Interviewer: How does the starting nanobody sit on its target, a chromo domain-containing protein from Clonostachys?

Target: MTHFTGESSDGTAARRKAPDWPKICDYRWAADDSLELQVLWPILDKHTWVGETVLHRRFKELLLDFWRDVGGRPENPFDPEVYQVYAVRDHARDKLSRRKMLQIEWTGYETLTWEDHRTMRRDVPELVDEYFQQLDEASSSSSSSSAASASAAKWPILK

Starting binder: EVQLLESGGGEVQPGGSLRLSCAASGFIENVFLESWYRQAPGKQREWVSTILIKDITLYAESVKGRFTISRDNAKNTLYLQMSSLRAEDTAVYYCAKYAAYEGGGRWIVIYYWGQGTLVTVKP

Predicted complex (target, then binder):
């Protein structure tokens, strides 16, 4: 008789990591006011400093777990209200105000937020342009400019 | 089953150059670490160079400044450019790729190794 049982207890959601899985050991603020994290690569038995954005892209769960384990992502010591935009993920009009909103993914955070389109276009125009350019390429219907593409895009009502 | 195949080995005079290539027979998802190793006759396999997450390059001290690791994403090919070759660089060179998978609430690392390519630096 071999193993078969259904799922065991689901109350222990802790993930197990393989021995060769990289581990985040420390963090520091870099000279350009960005976060870097010290990563141990057991395969090599070596530590390297890796930018937070790179970890958010390639090892997002590892990064988010580390921040959770240390009690939260640290605030920027110079300006605690500054957060780094990682990507625009969606767009919609607010149900009540009808304002154009963008769904923002923040570097080092799991929760996405809805932010005002004008604010994001002012603060991160390249990321907003990239989002709408990719949206237009998926539609394959026009070759309009980024600004014209954003104006022409359909903005569904946020549910 | 995905296989790695090294090429570009051969015989070279001291001070010469070679470029090794490592091609995969198929697509490997979630590769985060790619390396070159070498094994000289009668010696243990030793680490030569690594490229991490397409960005960070690392080298063993014995090859720093002489070897360059790189990759071509379009061709899905890993390279090792070797220059200023010395007799002690004579070895079979192996590429390795490490991929991470999430399944069943666990992270698993899968290892891919090539068969090796011989580099001989003549006295």
């Amino acid at each position: 008789m071999t193993h078969f049982t259904g799922e065991s207890s689901d109350g222990t959601a802790a993930r197990r990591k393989a021995p060769d899985w990289p581990k985040i050991c420390d963090y520091r603020w870099a000279a350009d006011d960005s976060l870097e994290l010290q990563v141990l690569w057991p395969i090599l038995d070596k530590h390297t400093w890796v930018g937070e954005t790179v970890l958010h892209r390639r090892f997002k769960e590892l990064l988010l777990d580390f921040w959770r384990d240390v009690g939260g992502r640290p605030e920027n010591p110079f300006d605690p209200e500054v957060y780094q935009v990682y990507a625009v993920r969606d767009h919609a009009r607010d149900k009540l105000s009808r304002r154009k909103m963008l769904q923002i993914e923040w570097t080092g955070y799991e929760t996405l937020t809805w932010e005002d389109h004008r604010t994001m276009r002012r603060d991160v125009p390249e990321l907003v342009d990239e989002y709408f350019q990719q949206l237009d390429e998926a539609s394959s219907s026009s070759s309009s400019s980024s600004a014209a593409s954003a104006s022409a895009a359909k903005w569904p009502i946020l549910k | 089953e995905v296989q790695l195949l090294e090429s570009g080995g051969g015989e070279v005079q001291p001070g010469g150059s070679l470029r090794l290539s490592c091609a995969a027979s198929g697509f490997i998802e979630n590769v985060f670490l790619e390396s070159w190793y070498r094994q000289a006759p009668g010696k243990q396999r030793e680490w030569v160079s690594t490229i991490l997450i397409k960005d960070i390059t690392l080298y063993a001290e014995s090859v720093k400044g002489r070897f360059t690791i790189s990759r071509d994403n379009a061709k899905n090919t890993l390279y090792l450019q070797m220059s200023s070759l010395r007799a002690e660089d004579t070895a079979v060179y192996y590429c390795a790729k490490y991929a991470a998978y999430e399944g069943g609430g666990r992270w698993i690392v899968i290892y891919y190794w090539g068969q090796g390519t011989l580099v001989t630096v003549k006295p």

Designer: All structures and outcomes here are computed predictions, untested by experiment, and numbering is sequential along each chain, not by an antibody scheme. The binder's CDR1 and CDR2 loops cover a hydrophobic patch formed by target Trp41, Ile43, Leu44 and Phe59, with framework Trp47 alongside. CDR3 reaches toward target Asp20 and Trp21. Each step is compared with the template, the best design so far.

Interviewer: Is Lys54→Glu, in the binder's CDR2, likely to gain or lose affinity?

Designer: It is predicted to gain, and becomes the template. Lysine has no steady partner, whereas glutamate, in a shifted pose, rests against target Val54 and forms a salt bridge with target Arg57. Removing a positive charge near that arginine may be part of the benefit.

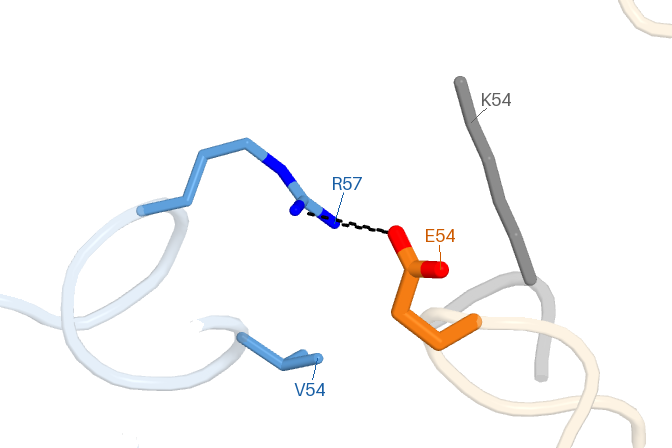
Lys54→Glu beside target Val54 and Arg57, with the old binder laid onto the new pose, the old side chain gray, the new orange and target residues blue. Each close-up shows one of several predicted models, with close polar atoms joined by dashes; some don't hold up in repeat predictions, and the text doesn't count them.

Interviewer: Are Leu52→Trp in CDR2 and Tyr111→His in CDR3 harmful or helpful?

Designer: Very harmful, by prediction. In the template, Leu52 lies against target Trp41 and Tyr111 hydrogen-bonds to target Asp20. The variant cannot be placed reliably. Tryptophan may crowd the patch, but neither change is isolated.

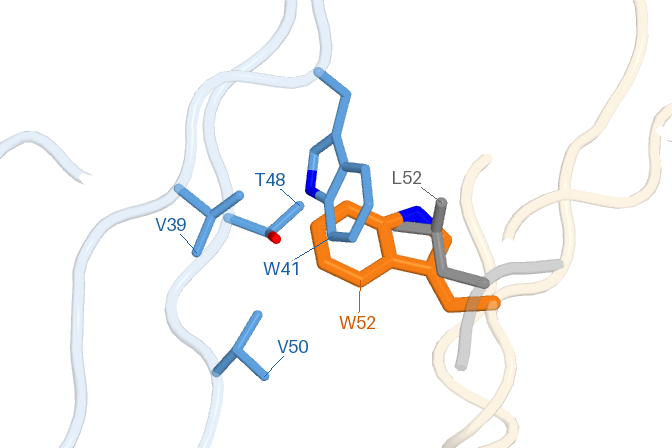
Leu52→Trp laid onto the earlier pose, near target Val39, Trp41, Thr48 and Val50.

Interviewer: What do Thr50→Leu in CDR2 and Trp107→Met in CDR3 do to binding?

Designer: They greatly weaken predicted binding. The template's Thr50 meets target Leu44, and its Trp107 meets target Trp21 and Phe59. With no dependable pose for the variant, contacts cannot explain the loss.

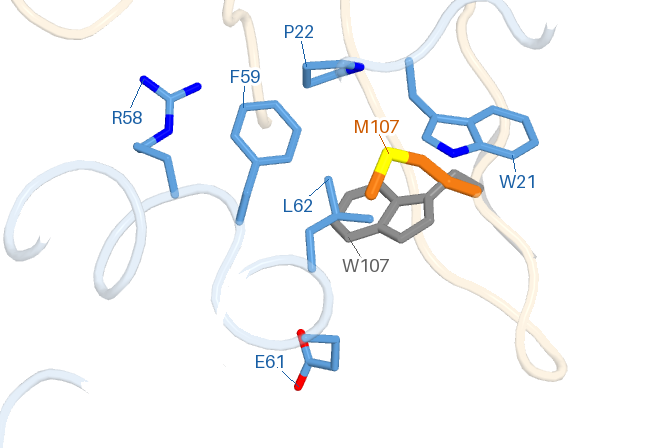
Trp107→Met laid onto the earlier pose, near target Trp21, Phe59 and Leu62.

Interviewer: How would Trp107→Ile alone change the interaction?

Designer: Its predicted strength would hardly change, so the template stays. Isoleucine keeps target Trp21 and trades target Phe59 for Leu62. As the pose shifts, binder Glu102 picks up target Phe59 and hydrogen-bonds to the backbone of target Lys60 and Glu61, while binder Glu54 loses its salt bridge. These effects may cancel.

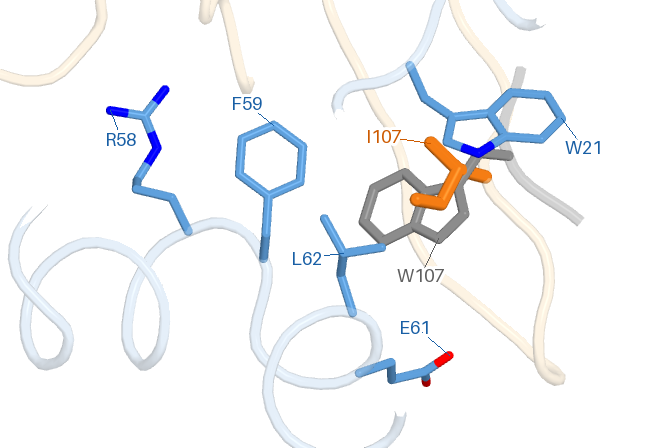
Trp107→Ile beside target Trp21, Phe59, Glu61 and Leu62.

Interviewer: Is Leu33→Tyr in CDR1, with Leu52→Thr and Tyr111→His, an upgrade over the template?

Designer: No, it's a large predicted downgrade. The template's Leu33 nestles against target Ile43 and Leu44, and the other changes alter the partners of target Trp41 and Asp20. No trustworthy pose emerges. Both variants carrying His111 fare badly, but both also replace Leu52, so the cause stays open.

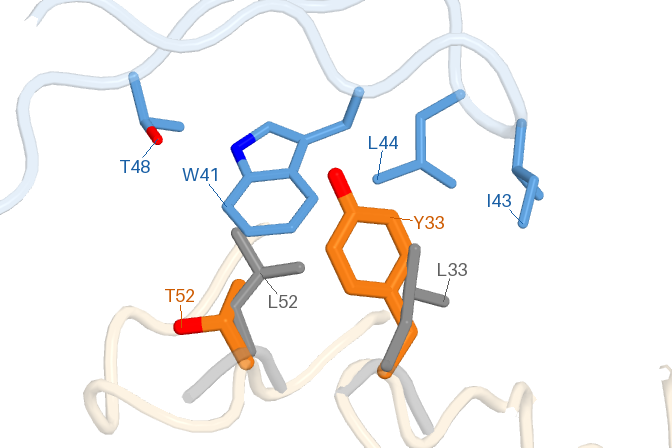
Leu33→Tyr and Leu52→Thr laid onto the earlier pose, near target Trp41, Ile43 and Leu44.

Interviewer: Do Gly103→Ile, Trp107→Pro and Tyr111→Gly, all in CDR3, strengthen or weaken the complex?

Designer: They strengthen the modelled complex, and all enter the template. Proline gives up target Phe59 but keeps Trp21 and adds target Ala14, Arg15 and Ala18. Binder Glu102 also reaches that tryptophan. Position 103 has no lasting contact before or after, and Gly111 loses the hydrogen bond to target Asp20. Proline's compact ring may suit the helix around Ala14, though the credit belongs to the whole set.

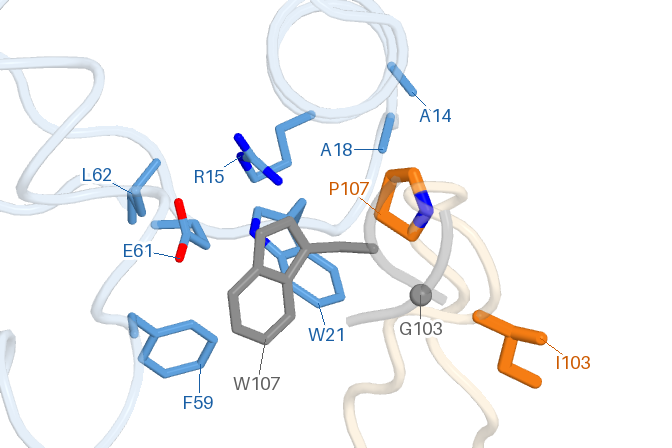
Trp107→Pro and Gly103→Ile, with target Ala14, Arg15, Ala18, Trp21 and Phe59.

Interviewer: Is a variant with Ile53→Thr in CDR2 and Ile108→Thr in CDR3 likely to gain or lose affinity?

Designer: It is predicted to lose a great deal. Binder Ile53 fits among target Trp41, Val54, Arg58 and Phe59, while threonine keeps only Arg58, adding a hydrogen bond to it. Position 108 loses a faint touch on target Trp21. The pose shifts, parting binder Glu54 from target Val54 and binder Glu102 from target Trp21. Lost hydrophobic packing at 53 is a plausible cause.

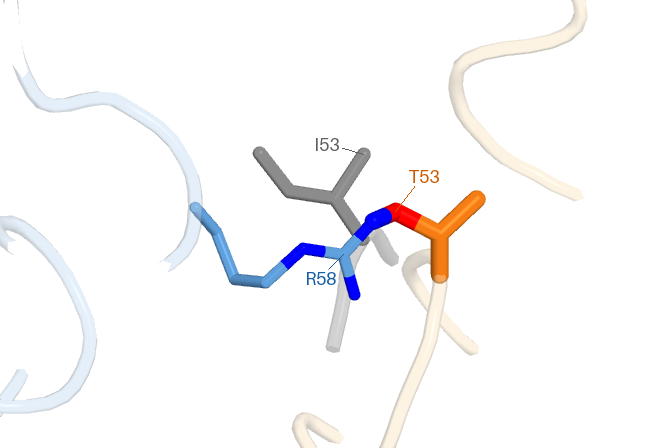
Ile53→Thr beside target Arg58, with the old binder laid onto the new pose.

Interviewer: Are Leu33→Ile, Ile53→Val and Pro107→Ala harmful or helpful?

Designer: Harmful, in the prediction. Binder Ile33 adds target Trp41, but Val53 no longer reaches target Trp41 or Phe59, and Ala107 keeps only target Trp21. Binder Phe32, Trp47 and Ala100 also lose target Ile43, Leu44 and Phe59, respectively. The smaller side chains probably leave the interface underfilled.

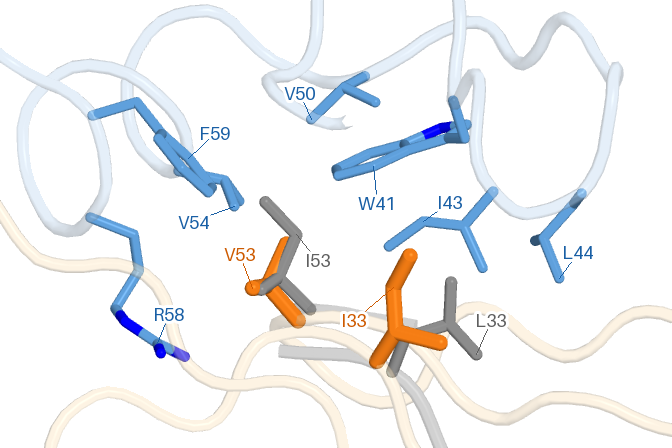
Ile53→Val and Leu33→Ile among target Trp41, Ile43, Leu44, Val54, Arg58 and Phe59.

Interviewer: What does Pro107→Arg do to binding?

Designer: Nothing notable; predicted binding holds steady, and proline stays. Arginine leaves target Ala14, Arg15 and Ala18, keeps Trp21, meets Leu62 and forms a salt bridge with target Asp65. In the shifted pose, binder Ile108 leans on target Arg15, and binder Val109 meets target Arg16 through packing and a backbone hydrogen bond. This looks like an alternative CDR3 arrangement of similar worth.

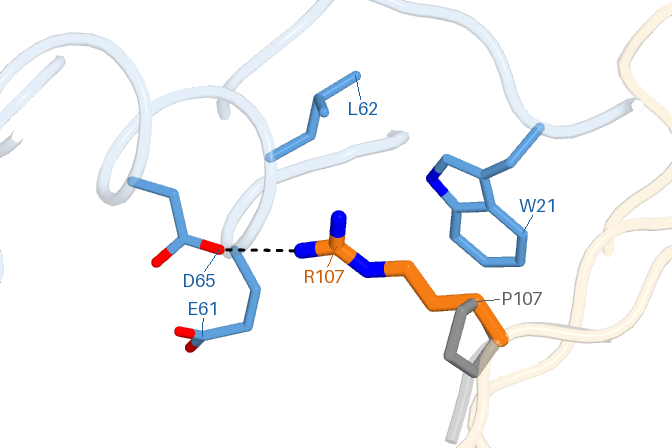
Pro107→Arg near target Trp21, Leu62 and Asp65, with the old binder laid onto the new pose.

Interviewer: How would Leu33→Met with Glu102→Asp change the interaction?

Designer: It would be expected to stay about as strong, so neither is kept. Methionine retains target Ile43 and Leu44 and adds Trp41, although the pose shifts and binder Phe32 loses target Ile43. The shorter Asp102 leaves target Trp21 and sits near the like charge of target Glu61. Extra packing might offset those costs.

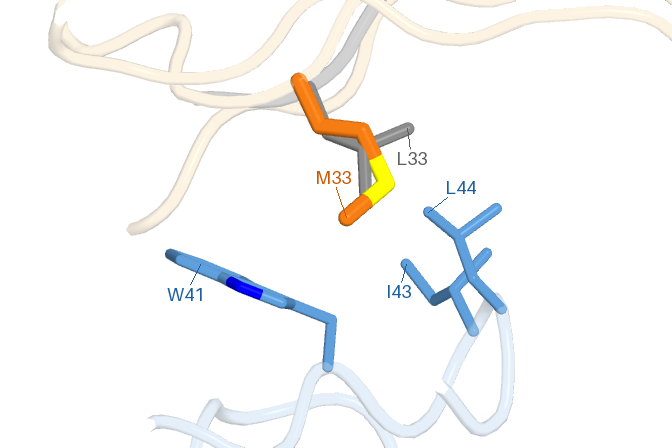
Leu33→Met beside target Trp41, Ile43 and Leu44.

Interviewer: Is Ile53→Leu with Glu102→Arg an upgrade?

Designer: No, it's a predicted sideways move, and the template stands. Leucine, equal in size and similarly hydrophobic, keeps all of isoleucine's partners despite a shift in pose. Arg102 stays on target Trp21 and forms a salt bridge with target Glu61. Such charge pairs can yield little, since both partners must shed water.

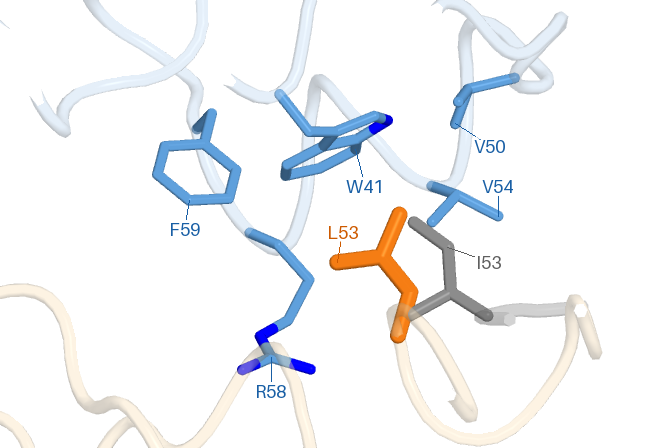
Ile53→Leu among target Trp41, Val54, Arg58 and Phe59.

Interviewer: Do Leu33→Phe, Leu52→Asp and Ile56→Met strengthen or weaken the complex?

Designer: They weaken the modelled complex. Phe33 adds target Trp41, but in CDR2, Asp52 loses that ring and Met56 loses target Thr48, both merely grazing target Trp49. The pose shifts: binder Asn30 gains a backbone hydrogen bond to target Arg58, and binder Phe32 trades target Ile43 for Val54 and Arg58. Binder Trp47 and Ile53 lose target Leu44 and Trp41, respectively. A charge at 52 may suit this oily surface poorly.

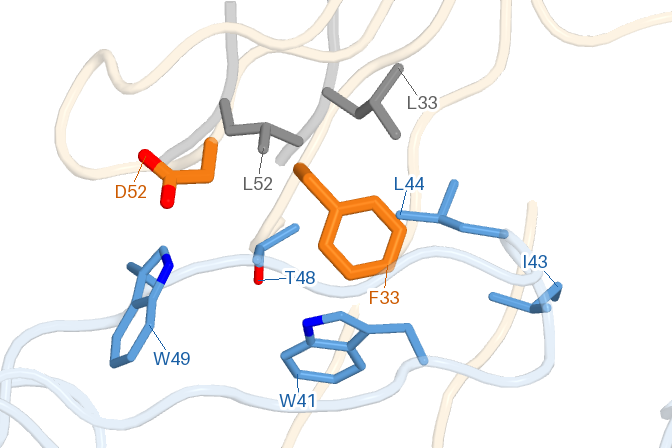
Leu33→Phe and Leu52→Asp near target Trp41, Ile43, Leu44, Thr48 and Trp49.

Interviewer: Are Phe32→Gln, Tyr98→Thr and Glu102→Asp likely to raise or lower affinity?

Designer: Predicted affinity falls sharply. In the template, CDR1's Phe32 contacts target Trp41, Ile43 and Phe59, while CDR3's Tyr98 and Glu102 cover target Ile43 and Trp21. The variant's placement is uncertain. Since Asp102 is tolerated alongside Met33, losing the aromatic rings seems the likelier cause.

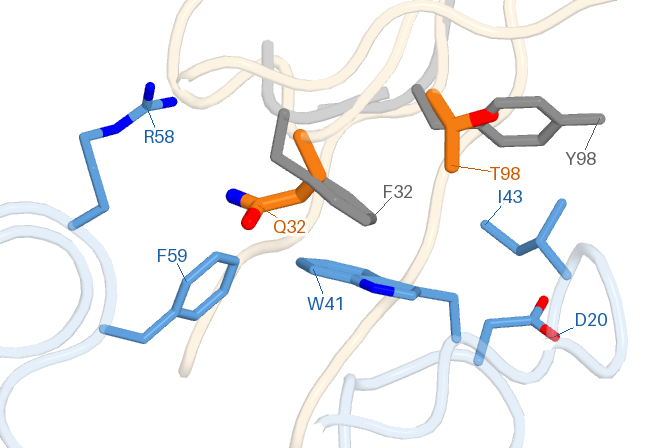
Phe32→Gln and Tyr98→Thr laid onto the earlier pose, near target Trp41, Ile43 and Phe59.

Interviewer: Is Gly105→Asp in CDR3 harmful or helpful?

Designer: Neither; it is predicted to be roughly neutral and isn't kept. Glycine brushes target Gly11, and aspartate only skims target Gly11 and Ala14, apparently too lightly to matter.

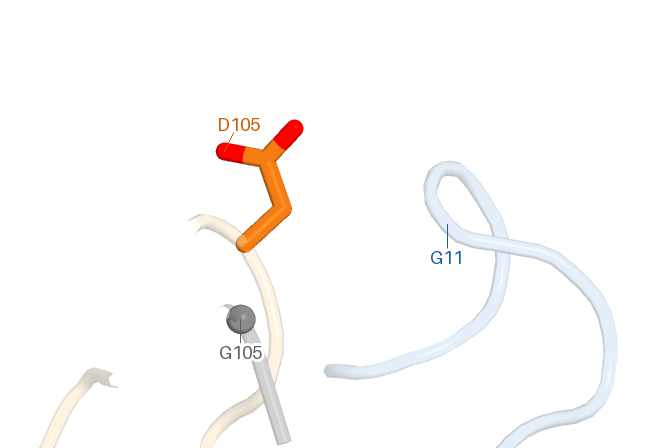
Gly105→Asp beside target Gly11.

Interviewer: What do Asn30→Tyr, Ile56→Ser and Tyr101→Asp, one in each CDR, do to binding?

Designer: They weaken predicted binding. Positions 30 and 101 remain in glancing contact with target Arg58 and Trp21, respectively. Ser56 lets go of target Thr48, which binder Leu52 picks up as the pose shifts. Binder Ala100 loses target Phe59, and binder Glu102 loses target Trp21, so the cost may be spread across loops.

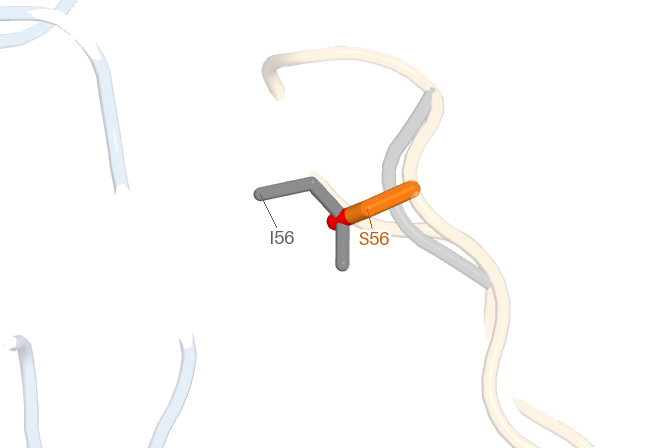
Ile56→Ser, with the old binder laid onto the new pose and no target residue close enough to draw.

Interviewer: How would Ile56→Asn alone change the interaction?

Designer: Predicted binding would stay about level, leaving the template unchanged. Asparagine gives up target Thr48 and only grazes target Trp49. That packing seems dispensable, which cautions against blaming position 56 for the earlier combined losses.

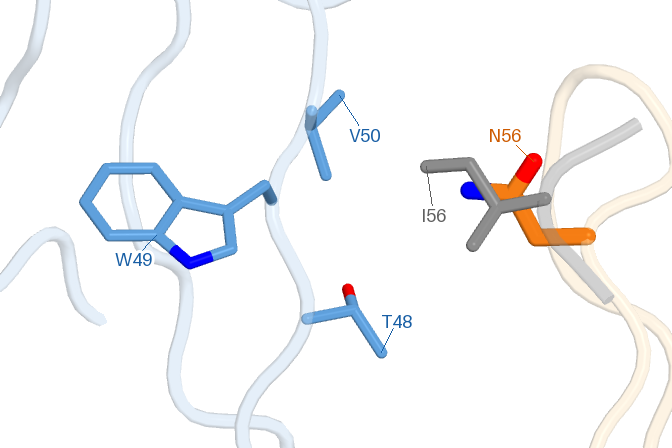
Ile56→Asn near target Thr48, Trp49 and Val50.

Interviewer: Is Glu54→Gly with Gly105→Leu an upgrade?

Designer: Yes, it's a predicted upgrade, and both are kept. In the template, Glu54 rests on target Val54 but no longer shows its salt bridge, and glycine leaves only a light touch there. Leu105 settles against target Asp10, where glycine just brushes target Gly11, and binder Ile56 gains target Val50. Added nonpolar contact, a more flexible CDR2 or both could be responsible.

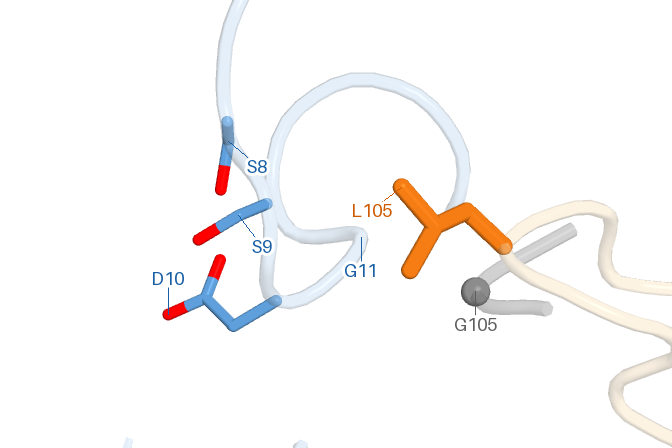
Gly105→Leu beside target Ser8, Ser9, Asp10 and Gly11.

Interviewer: Which design ranks best overall?

Designer: The one carrying Gly54, Ile103, Leu105, Pro107 and Gly111. It ranks far above the start, with a confidently predicted interface.

Final binder: EVQLLESGGGEVQPGGSLRLSCAASGFIENVFLESWYRQAPGKQREWVSTILIGDITLYAESVKGRFTISRDNAKNTLYLQMSSLRAEDTAVYYCAKYAAYEIGLRPIVIGYWGQGTLVTVKP

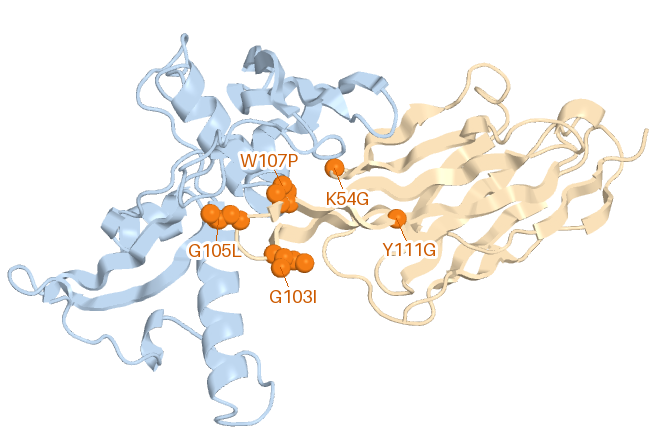
The whole final complex, with the target pale blue, the binder pale orange and side chains that differ from the start as orange spheres.

Interviewer: What does this target want from a binder?

Designer: The predictions favor hydrophobic cover for target Trp41, Ile43, Leu44 and Phe59. On the binder, that means aromatics at 32 and 98, leucine or methionine at 33, leucine at 52, and isoleucine or leucine at 53, supported by Trp47 and Thr50.

In CDR3, they favor a residue at 107 that reaches target Trp21 and its surroundings, as proline and arginine do. The best design also puts Leu105 against target Asp10. Binder positions 56 and 102 are more forgiving, and glutamate or glycine at 54 appears preferable to lysine.

They argue against shrinking 53, putting bulky or polar residues at 52, or removing the aromatics at 32 and 98, though those warnings all rest on combined changes. A new salt bridge is no guarantee of better predicted binding, so preserve the hydrophobic centre first.